Client: My target is a glutathione peroxidase from Pancrustacea: MCQAVCVLLAMTLVLQCCKGEDFYSHTIKDHNGNDVSLEQYRGKVTLVVNVASRCGYTEKTYRELKKLHDILSFGGFFSVLAFPCSQFGDQELSDMSEIIDFVTSEFDVEFPIFNKINVIGEHADPAFKRLIEESSVVPDWNFYKYLVDETGHTVKAWGTRTSIEEVFDDIQAAVDKAKGASKPDDSKNFASSTTDASKDEL

The starting nanobody is: EVQLVESGGRLVRTGGSLRLSCAASGSTSSINVIGWFRQAPGKEREVVALILIKEDEIWHADFVKGRFTISRDNAKNTVYLQMNSLKPEDTAVYYCAAKDGKEKKDYWGQGTQVTVSS

Computed backbone of the complex, before any changes:
């Protein structure tokens, strides 16, 4: 009786683990402190970046991230997700309101900026820790980049010194794959082989 | 609300040239990105060239660099794609697209067919 119950519980747990804990299965805080489910990004590609406002890489990387987001976010299959972090050189601002004001005014950022977190150590955010575990890439400075595919799994990661331009093709390929895996009918009806606007049958 | 109307698609020979036009109308003042995508039969739409308005920057996909040039006429609210050295693999429906950063909304034209013959 107890042995059979333990086996059933183990099988149930395995079935739940087959659904998979992945990056998108987490809940995190937005910049106002409200809970946000990352499940909203399932089916999409995200580039997840630990950021800081006073780093030598800040200006270049935010401008590149803004540009990347502008290019690839068409169609709703891509987003940059930025996580402020003070752990590397204490180079992030103290208040989230100051961080949001800075990135909006300086770089016109339109991609999500989440609440400030720890990314390493005992108190590392569980969602970010998942990225590190899957990639085996532990951030040692600001502006590490983690590419998360449409299934919520980290498929590539790059350090601070790797520019967005260097990795653009990898990101675009992931986005193209995500588009091909999506529900086919709506995008096909919009674009496939029509000659002009006469689809509305006159 | 923004409306985009493409024109200029037609049949051209390999090595030929073609200019596409996209007339933008409506509430265009908050558009932060505008440009061209294409979709070949059985393939996903792919970005060809964009104007990043706030960055004051032009971006071209690698597969068209040196051959295609995007430009804009602000007085006419029109975006152009000049296509040179056309190849059969450039055969596609070309779409004008715009992104409104404030509304977080994408706008798409109906497309114009470009066919490049051998």
């Amino acid at each position: 009786m107890c042995q059979a119950v333990c086996v059933l519980l183990a099988m149930t747990l395995v079935l739940q683990c087959c659904k998979g804990e992945d990056f998108y299965s987490h809940t995190i805080k937005d910049h106002n402190g409200n809970d946000v489910s990352l499940e909203q990004y399932r089916g999409k590609v995200t580039l997840v970046v630990n950021v800081a406002s006073r780093c030598g890489y800040t200006e270049k990387t935010y401008r590149e991230l803004k540009k990347l987001h502008d290019i690839l976010s068409f169609g709703g299959f891509f987003s940059v997700l930025a996580f402020p972090c003070s752990q590397f050189g204490d180079q992030e601002l103290s208040d989230m309101s100051e961080i949001i004001d800075f990135v909006t005014s300086e770089f016109d950022v339109e991609f999500p900026i989440f609440n400030k977190i720890n990314v390493i150590g005992e108190h590392a955010d569980p969602a970010f820790k998942r990225l590190i575990e899957e990639s085996s890439v532990v951030p040692d400075w600001n502006f590490y980049k983690y590419l998360v595919d449409e299934t919520g799994h980290t498929v590539k990661a790059w350090g601070t010194r790797t520019s967005i331009e260097e990795v653009f093709d990898d990101i675009q390929a992931a986005v193209d794959k995500a588009k091909g895996a999506s529900k086919p009918d709506d995008s096909k009806n919009f674009a496939s082989s029509t000659t002009d606007a006469s689809k509305d049958e006159l | 609300e923004v409306q985009l109307v493409e024109s200029g698609g037609r049949l051209v020979r390999t090595g030929g040239s073609l200019r596409l036009s996209c007339a933008a109308s409506g509430s265009t003042s908050s558009i932060n990105v505008i440009g061209w995508f294409r979709q070949a039969p059985g393939k996903e739409r792919e970005v060809v060239a964009l104007i990043l308005i706030k960055e004051d920057e032009i971006w071209h996909a690698d597969f068209v660099k040196g051959r295609f040039t995007i430009s804009r006429d602000n007085a006419k609210n029109t975006v152009y794609l000049q296509m040179n050295s056309l190849k059969p693999e450039d055969t596609a429906v070309y779409y004008c697209a715009a992104k409104d950063g404030k509304e977080k909304k994408d706008y798409w034209g109906q497309g114009t067919q470009v066919t490049v013959s051998s």

How does it sit?

Consultant: Its CDR2 lies along the target helix bearing Lys67 and Ile71, while framework and CDR side chains surround the target's loop residue Phe74. Numbering is sequential along each chain, not an antibody scheme. All structures and binding effects here are computed, and none has been measured.

Client: Taking that as the baseline, what does D106W do?

Consultant: In CDR3, Asp106 rests against target Phe74 and hydrogen-bonds to the Gly75 backbone. Predicted affinity decreases sharply with tryptophan. The mutant has no reliable placement, perhaps because the large ring cannot fit.

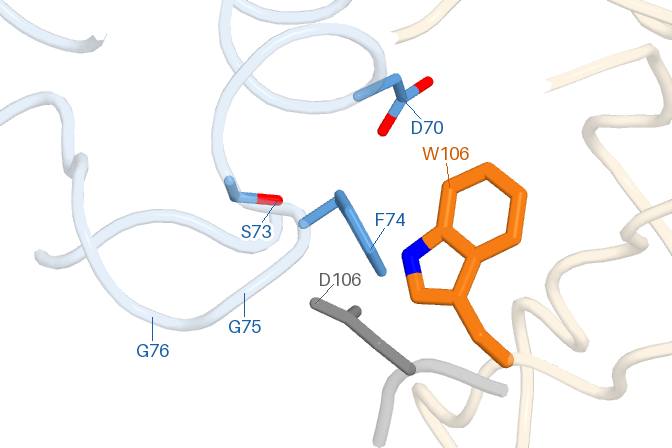
D106W beside target Phe74 and Gly75, with the old side chain gray, the new one orange and target residues blue. Only one of the repeated predictions is pictured each time, with dashes for its possible hydrogen bonds; the text goes by what most predictions agree on, which may be fewer bonds.

Client: What about A98G?

Consultant: Ala98 in CDR3 only grazes target Phe74. The modelled interaction is essentially unchanged. The pose shifts but glycine stays equally marginal, suggesting the methyl group contributes little.

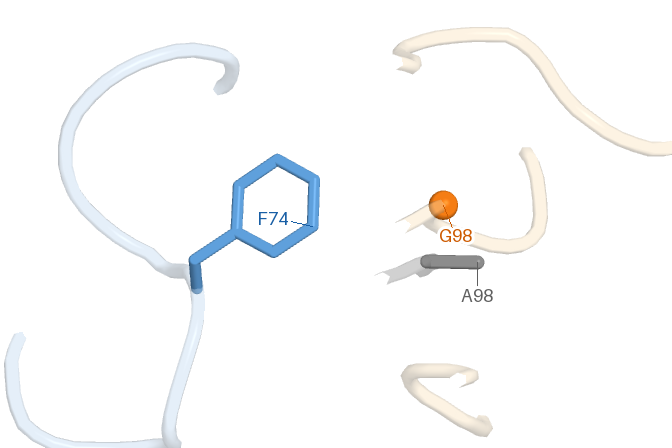
A98G beside target Phe74.

Client: And D106E?

Consultant: This lengthens the acid touching target Phe74 and Gly75. Predicted affinity increases, making this the baseline. Glu106 keeps both contacts in a shifted pose, while binder Lys99 stops packing against target Ser73. These contacts do not explain the gain.

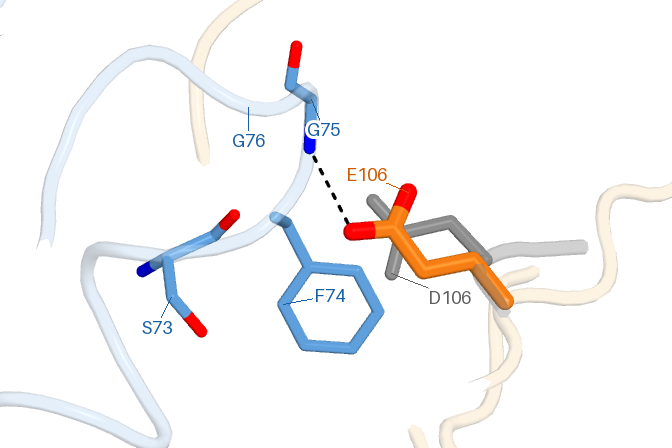
D106E near target Ser73, Phe74 and Gly75.

Client: How does V33M fare?

Consultant: Val33 in CDR1 lies against target Asp70 and Phe74. The modelled interaction gets much weaker. Methionine touches both, but the nanobody shifts: its Lys54 stops packing against target Asp108, while its Lys99 gains a salt bridge to target Glu110. The longer chain may crowd the site.

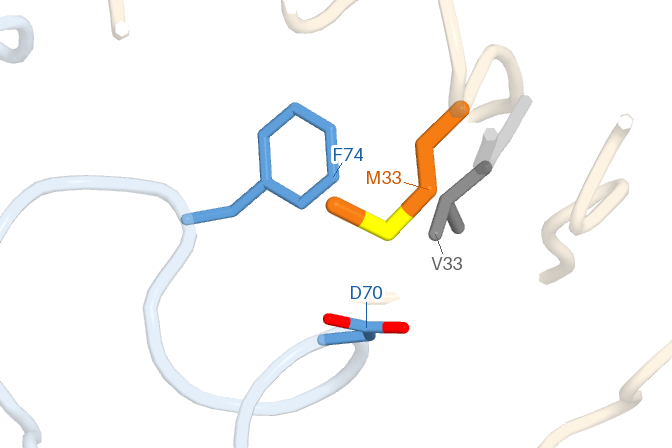
V33M with target Asp70 and Phe74.

Client: What happens with L52Y?

Consultant: Leu52 in CDR2 leans on target Lys67. There is a large decrease in predicted affinity. No dependable pose emerges, so poor accommodation of the hydroxyl-bearing ring is only a guess.

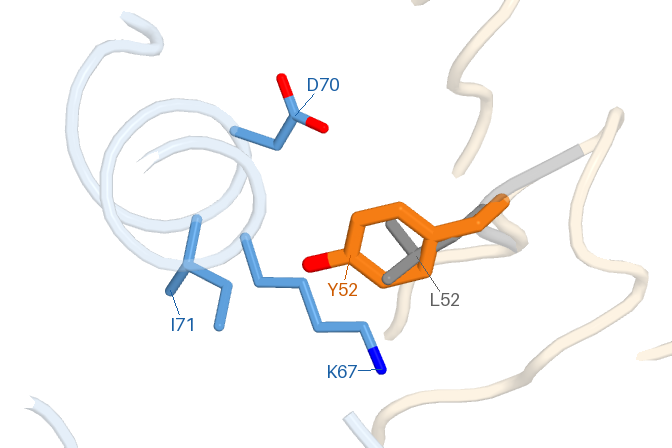
L52Y near target Lys67, Asp70 and Ile71, with the old binder laid onto the new pose.

Client: And V33I?

Consultant: This adds one carbon to the valine against target Asp70 and Phe74. Predicted affinity decreases. Both contacts survive and binder Glu55 gains a salt bridge to target Lys66, but the shifted CDR2 loses packing from Leu52 to target Lys67 and from Lys54 to target Asp108. Even a little extra bulk seems to displace the nanobody.

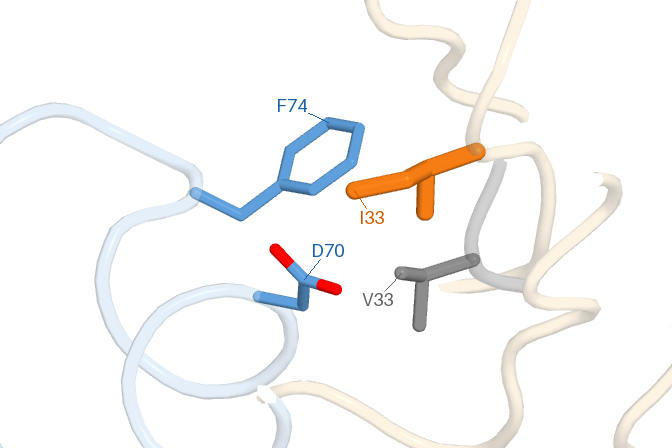
V33I with target Asp70 and Phe74.

Client: What does L52F do?

Consultant: It replaces the leucine resting on target Lys67. The modelled interaction gets stronger, and the substitution joins the baseline. Phe52 spans target Lys67, Asp70 and Ile71, and the adjusted pose separates binder Glu55 from the like charge of target Asp70. Broader packing and less repulsion probably help, and the contrast with tyrosine points to its hydroxyl as the problem.

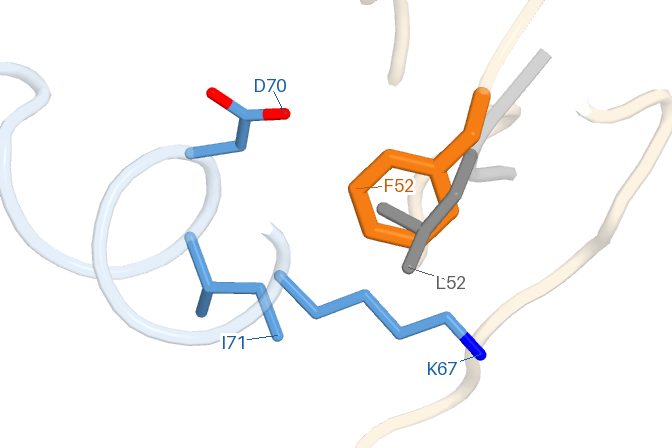
L52F with target Lys67, Asp70 and Ile71.

Client: How about K54R?

Consultant: In this baseline, Lys54 of CDR2 just brushes target Asp108. Predicted affinity holds steady, so lysine stays. Arginine forms a salt bridge with that aspartate, but the cost of shedding water may cancel the benefit.

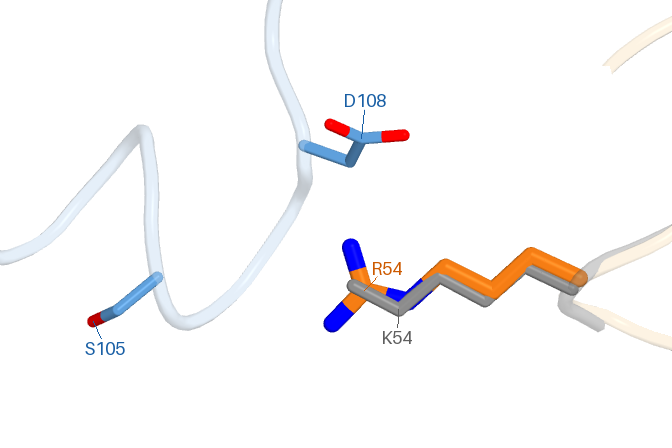
K54R near target Ser105 and Asp108.

Client: And K104R?

Consultant: Lys104 in CDR3 hardly reaches target Glu110. The modelled interaction is about the same, and the baseline stands. In a shifted pose, arginine lies against that glutamate and hydrogen-bonds to its backbone, apparently for little net return.

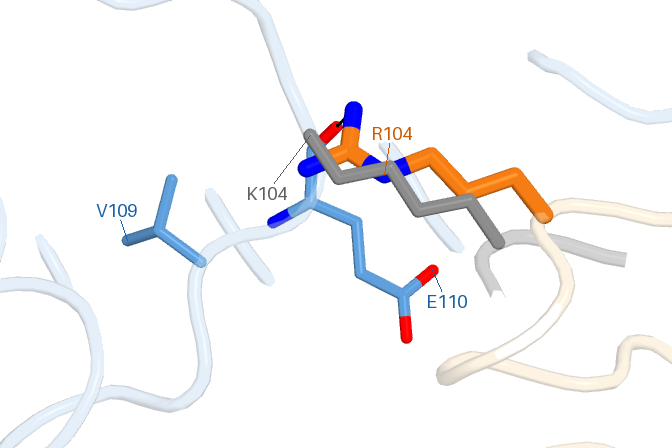
K104R near target Val109 and Glu110.

Client: What comes of E55L?

Consultant: Glu55 in CDR2 makes only glancing contact with target Lys66. With leucine, predicted affinity increases, and this mutant becomes the baseline. Leu55 nestles among target Arg63, Lys66, Lys67 and Phe107, and its backbone hydrogen-bonds to that arginine. Binder Glu57 gains a salt bridge to target Arg63, and binder Asn32 a hydrogen bond to target Asp108. Although the patch is basic, its long carbon chains and phenyl ring probably favor a nonpolar partner here.

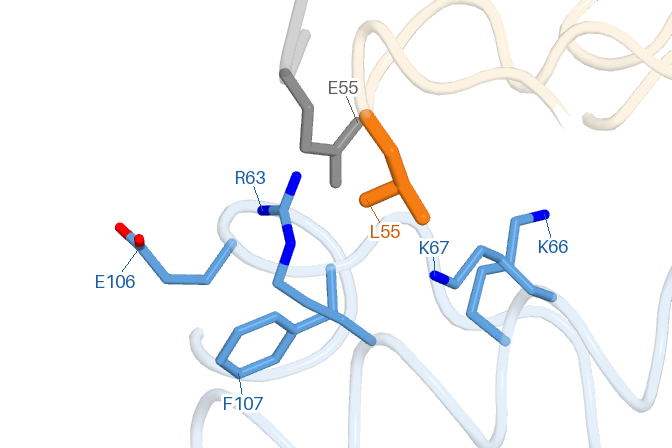
E55L among target Arg63, Lys66, Lys67 and Phe107.

Client: What about E57F?

Consultant: Glu57 in CDR2 forms salt bridges with target Arg63 and Lys67. The modelled interaction gets far weaker. Phenylalanine still touches the lysine but cannot pair with either charge, and binder Leu55 loses its backbone hydrogen bond and its contact with target Phe107. The acid may hold this loop in place.

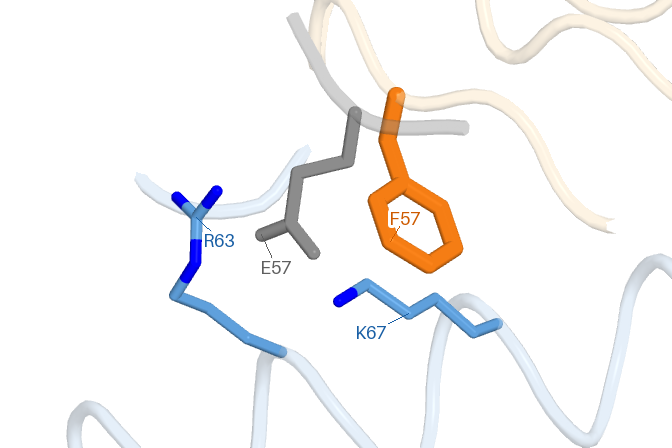
E57F with target Arg63 and Lys67.

Client: And L50Y?

Consultant: Leu50 in CDR2 sits against target Ile71 and Phe74. Predicted affinity decreases steeply. Yet tyrosine keeps both contacts, reaches target Asp70 and hydrogen-bonds to the Ile71 backbone. The contacts do not explain the loss, though crowding or burial of the hydroxyl might.

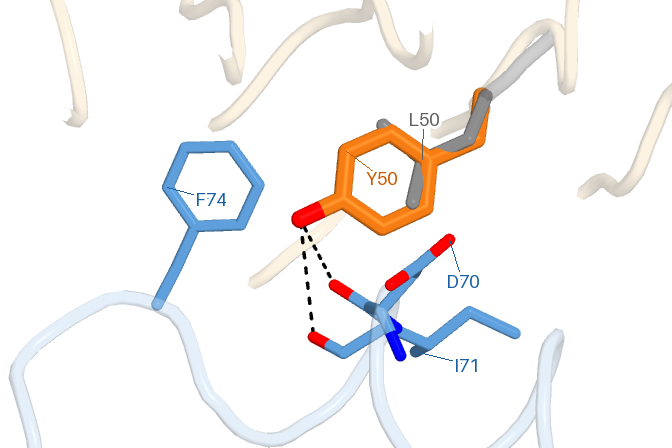
L50Y with target Asp70, Ile71 and Phe74.

Client: How does F52S compare?

Consultant: Binder Phe52 covers target Lys67, Asp70 and Ile71. Serine makes the modelled interaction weaker. It merely skims target Lys66 and Asp70, and binder Glu57 loses its salt bridge to target Lys67. The ring likely both covers the helix and supports neighboring contacts.

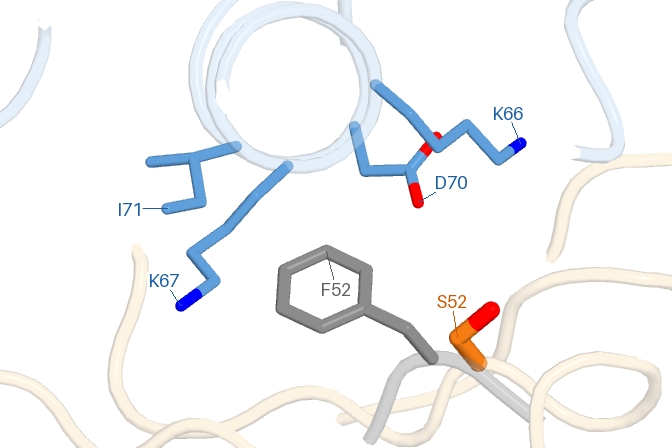
F52S near target Lys66, Lys67, Asp70 and Ile71.

Client: What does the reversal E106D do?

Consultant: Binder Glu106 touches target Phe74 and hydrogen-bonds to the Gly75 backbone. Predicted affinity scarcely moves, and glutamate stays. Aspartate keeps the packing but loses that bond as the pose shifts. Glutamate's earlier advantage may therefore depend on the rest of the interface.

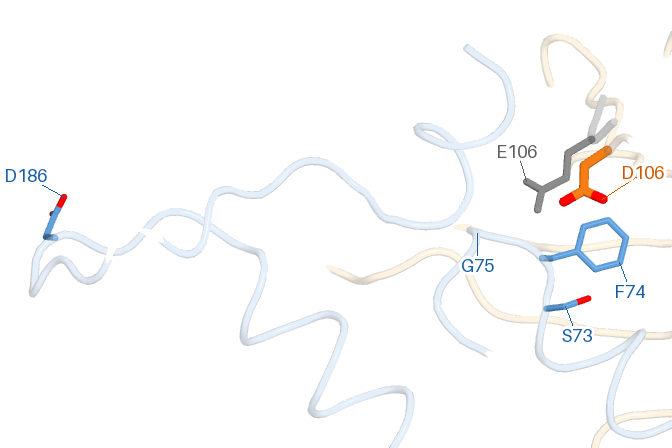
E106D near target Ser73, Phe74 and Gly75.

Client: And L50V?

Consultant: This shortens the leucine against target Ile71 and Phe74. The modelled interaction gets weaker. Valine scarcely reaches the isoleucine, and binder Leu55 loses several contacts. Together with tyrosine, this suggests a space sized for leucine.

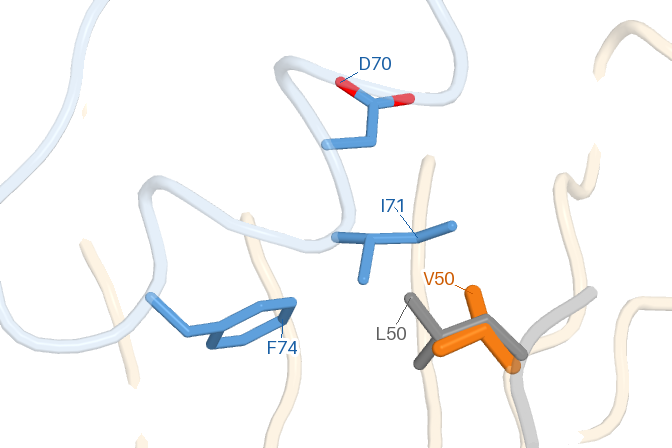
L50V with target Asp70, Ile71 and Phe74.

Client: How does E57Y fare?

Consultant: It replaces the glutamate paired with target Arg63 and Lys67. Predicted affinity decreases greatly. Tyrosine retains only packing against the lysine, while binder Leu55 loses contact with target Lys66 and Phe107. A neutral hydroxyl seems no substitute for the charge.

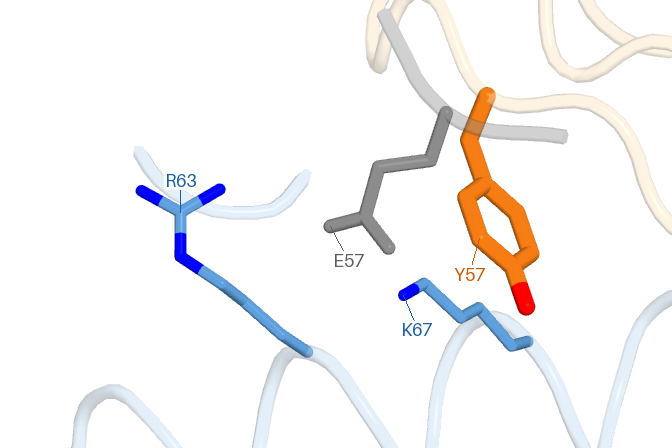
E57Y with target Arg63 and Lys67.

Client: And E57W?

Consultant: The same glutamate, bridging target Arg63 and Lys67, becomes tryptophan. The modelled interaction gets much weaker. The ring touches target Arg63, Lys66 and Lys67, but both salt bridges vanish, binder Phe52 leaves target Ile71, and binder Trp59 leaves target Phe168. Wider packing apparently cannot repay those losses.

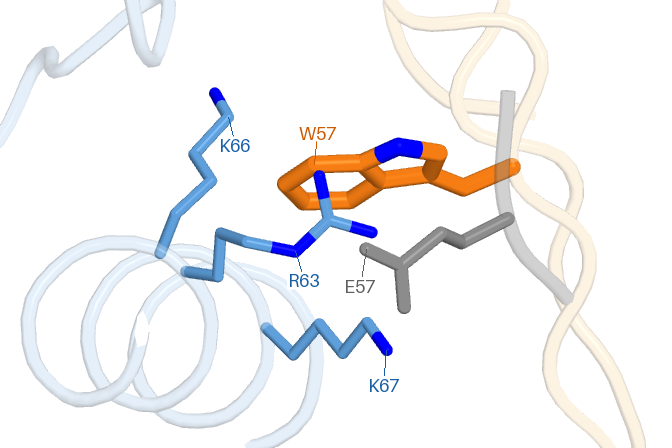
E57W with target Arg63, Lys66 and Lys67.

Client: Which design is best overall?

Consultant: The one carrying L52F, E55L and D106E. Its predicted affinity is far above the starting design's, and its interface is modelled with confidence. Its sequence is: EVQLVESGGRLVRTGGSLRLSCAASGSTSSINVIGWFRQAPGKEREVVALIFIKLDEIWHADFVKGRFTISRDNAKNTVYLQMNSLKPEDTAVYYCAAKDGKEKKEYWGQGTQVTVSS

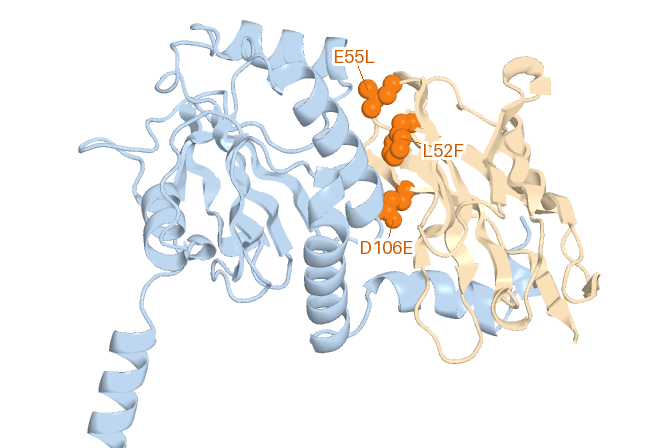
The whole final complex, with the target pale blue, the binder pale orange and the side chains from L52F, E55L and D106E as orange spheres.

Client: So what does this target want from a binder?

Consultant: The predictions favor enclosing target Phe74 with binder Phe37, Leu50, Ala97, Lys99, Trp108 and an acid at 106, where glutamate and aspartate end up comparable. Of those, only positions 50 and 106 have substitutions to judge by.

Along the target helix, they favor closely fitting nonpolar side chains on the binder: valine at 33, leucine at 50, phenylalanine at 52 and leucine at 55. Beside these they favor Glu57, paired with target Arg63 and Lys67, although with only aromatic alternatives, lost charge cannot be separated from added bulk. Arginine at binder position 54 or 104 adds contacts without a predicted gain.

They argue against enlarging the binder's Val33, and against tyrosine or valine at 50, tyrosine or serine at 52, aromatic rings at 57 and tryptophan at 106.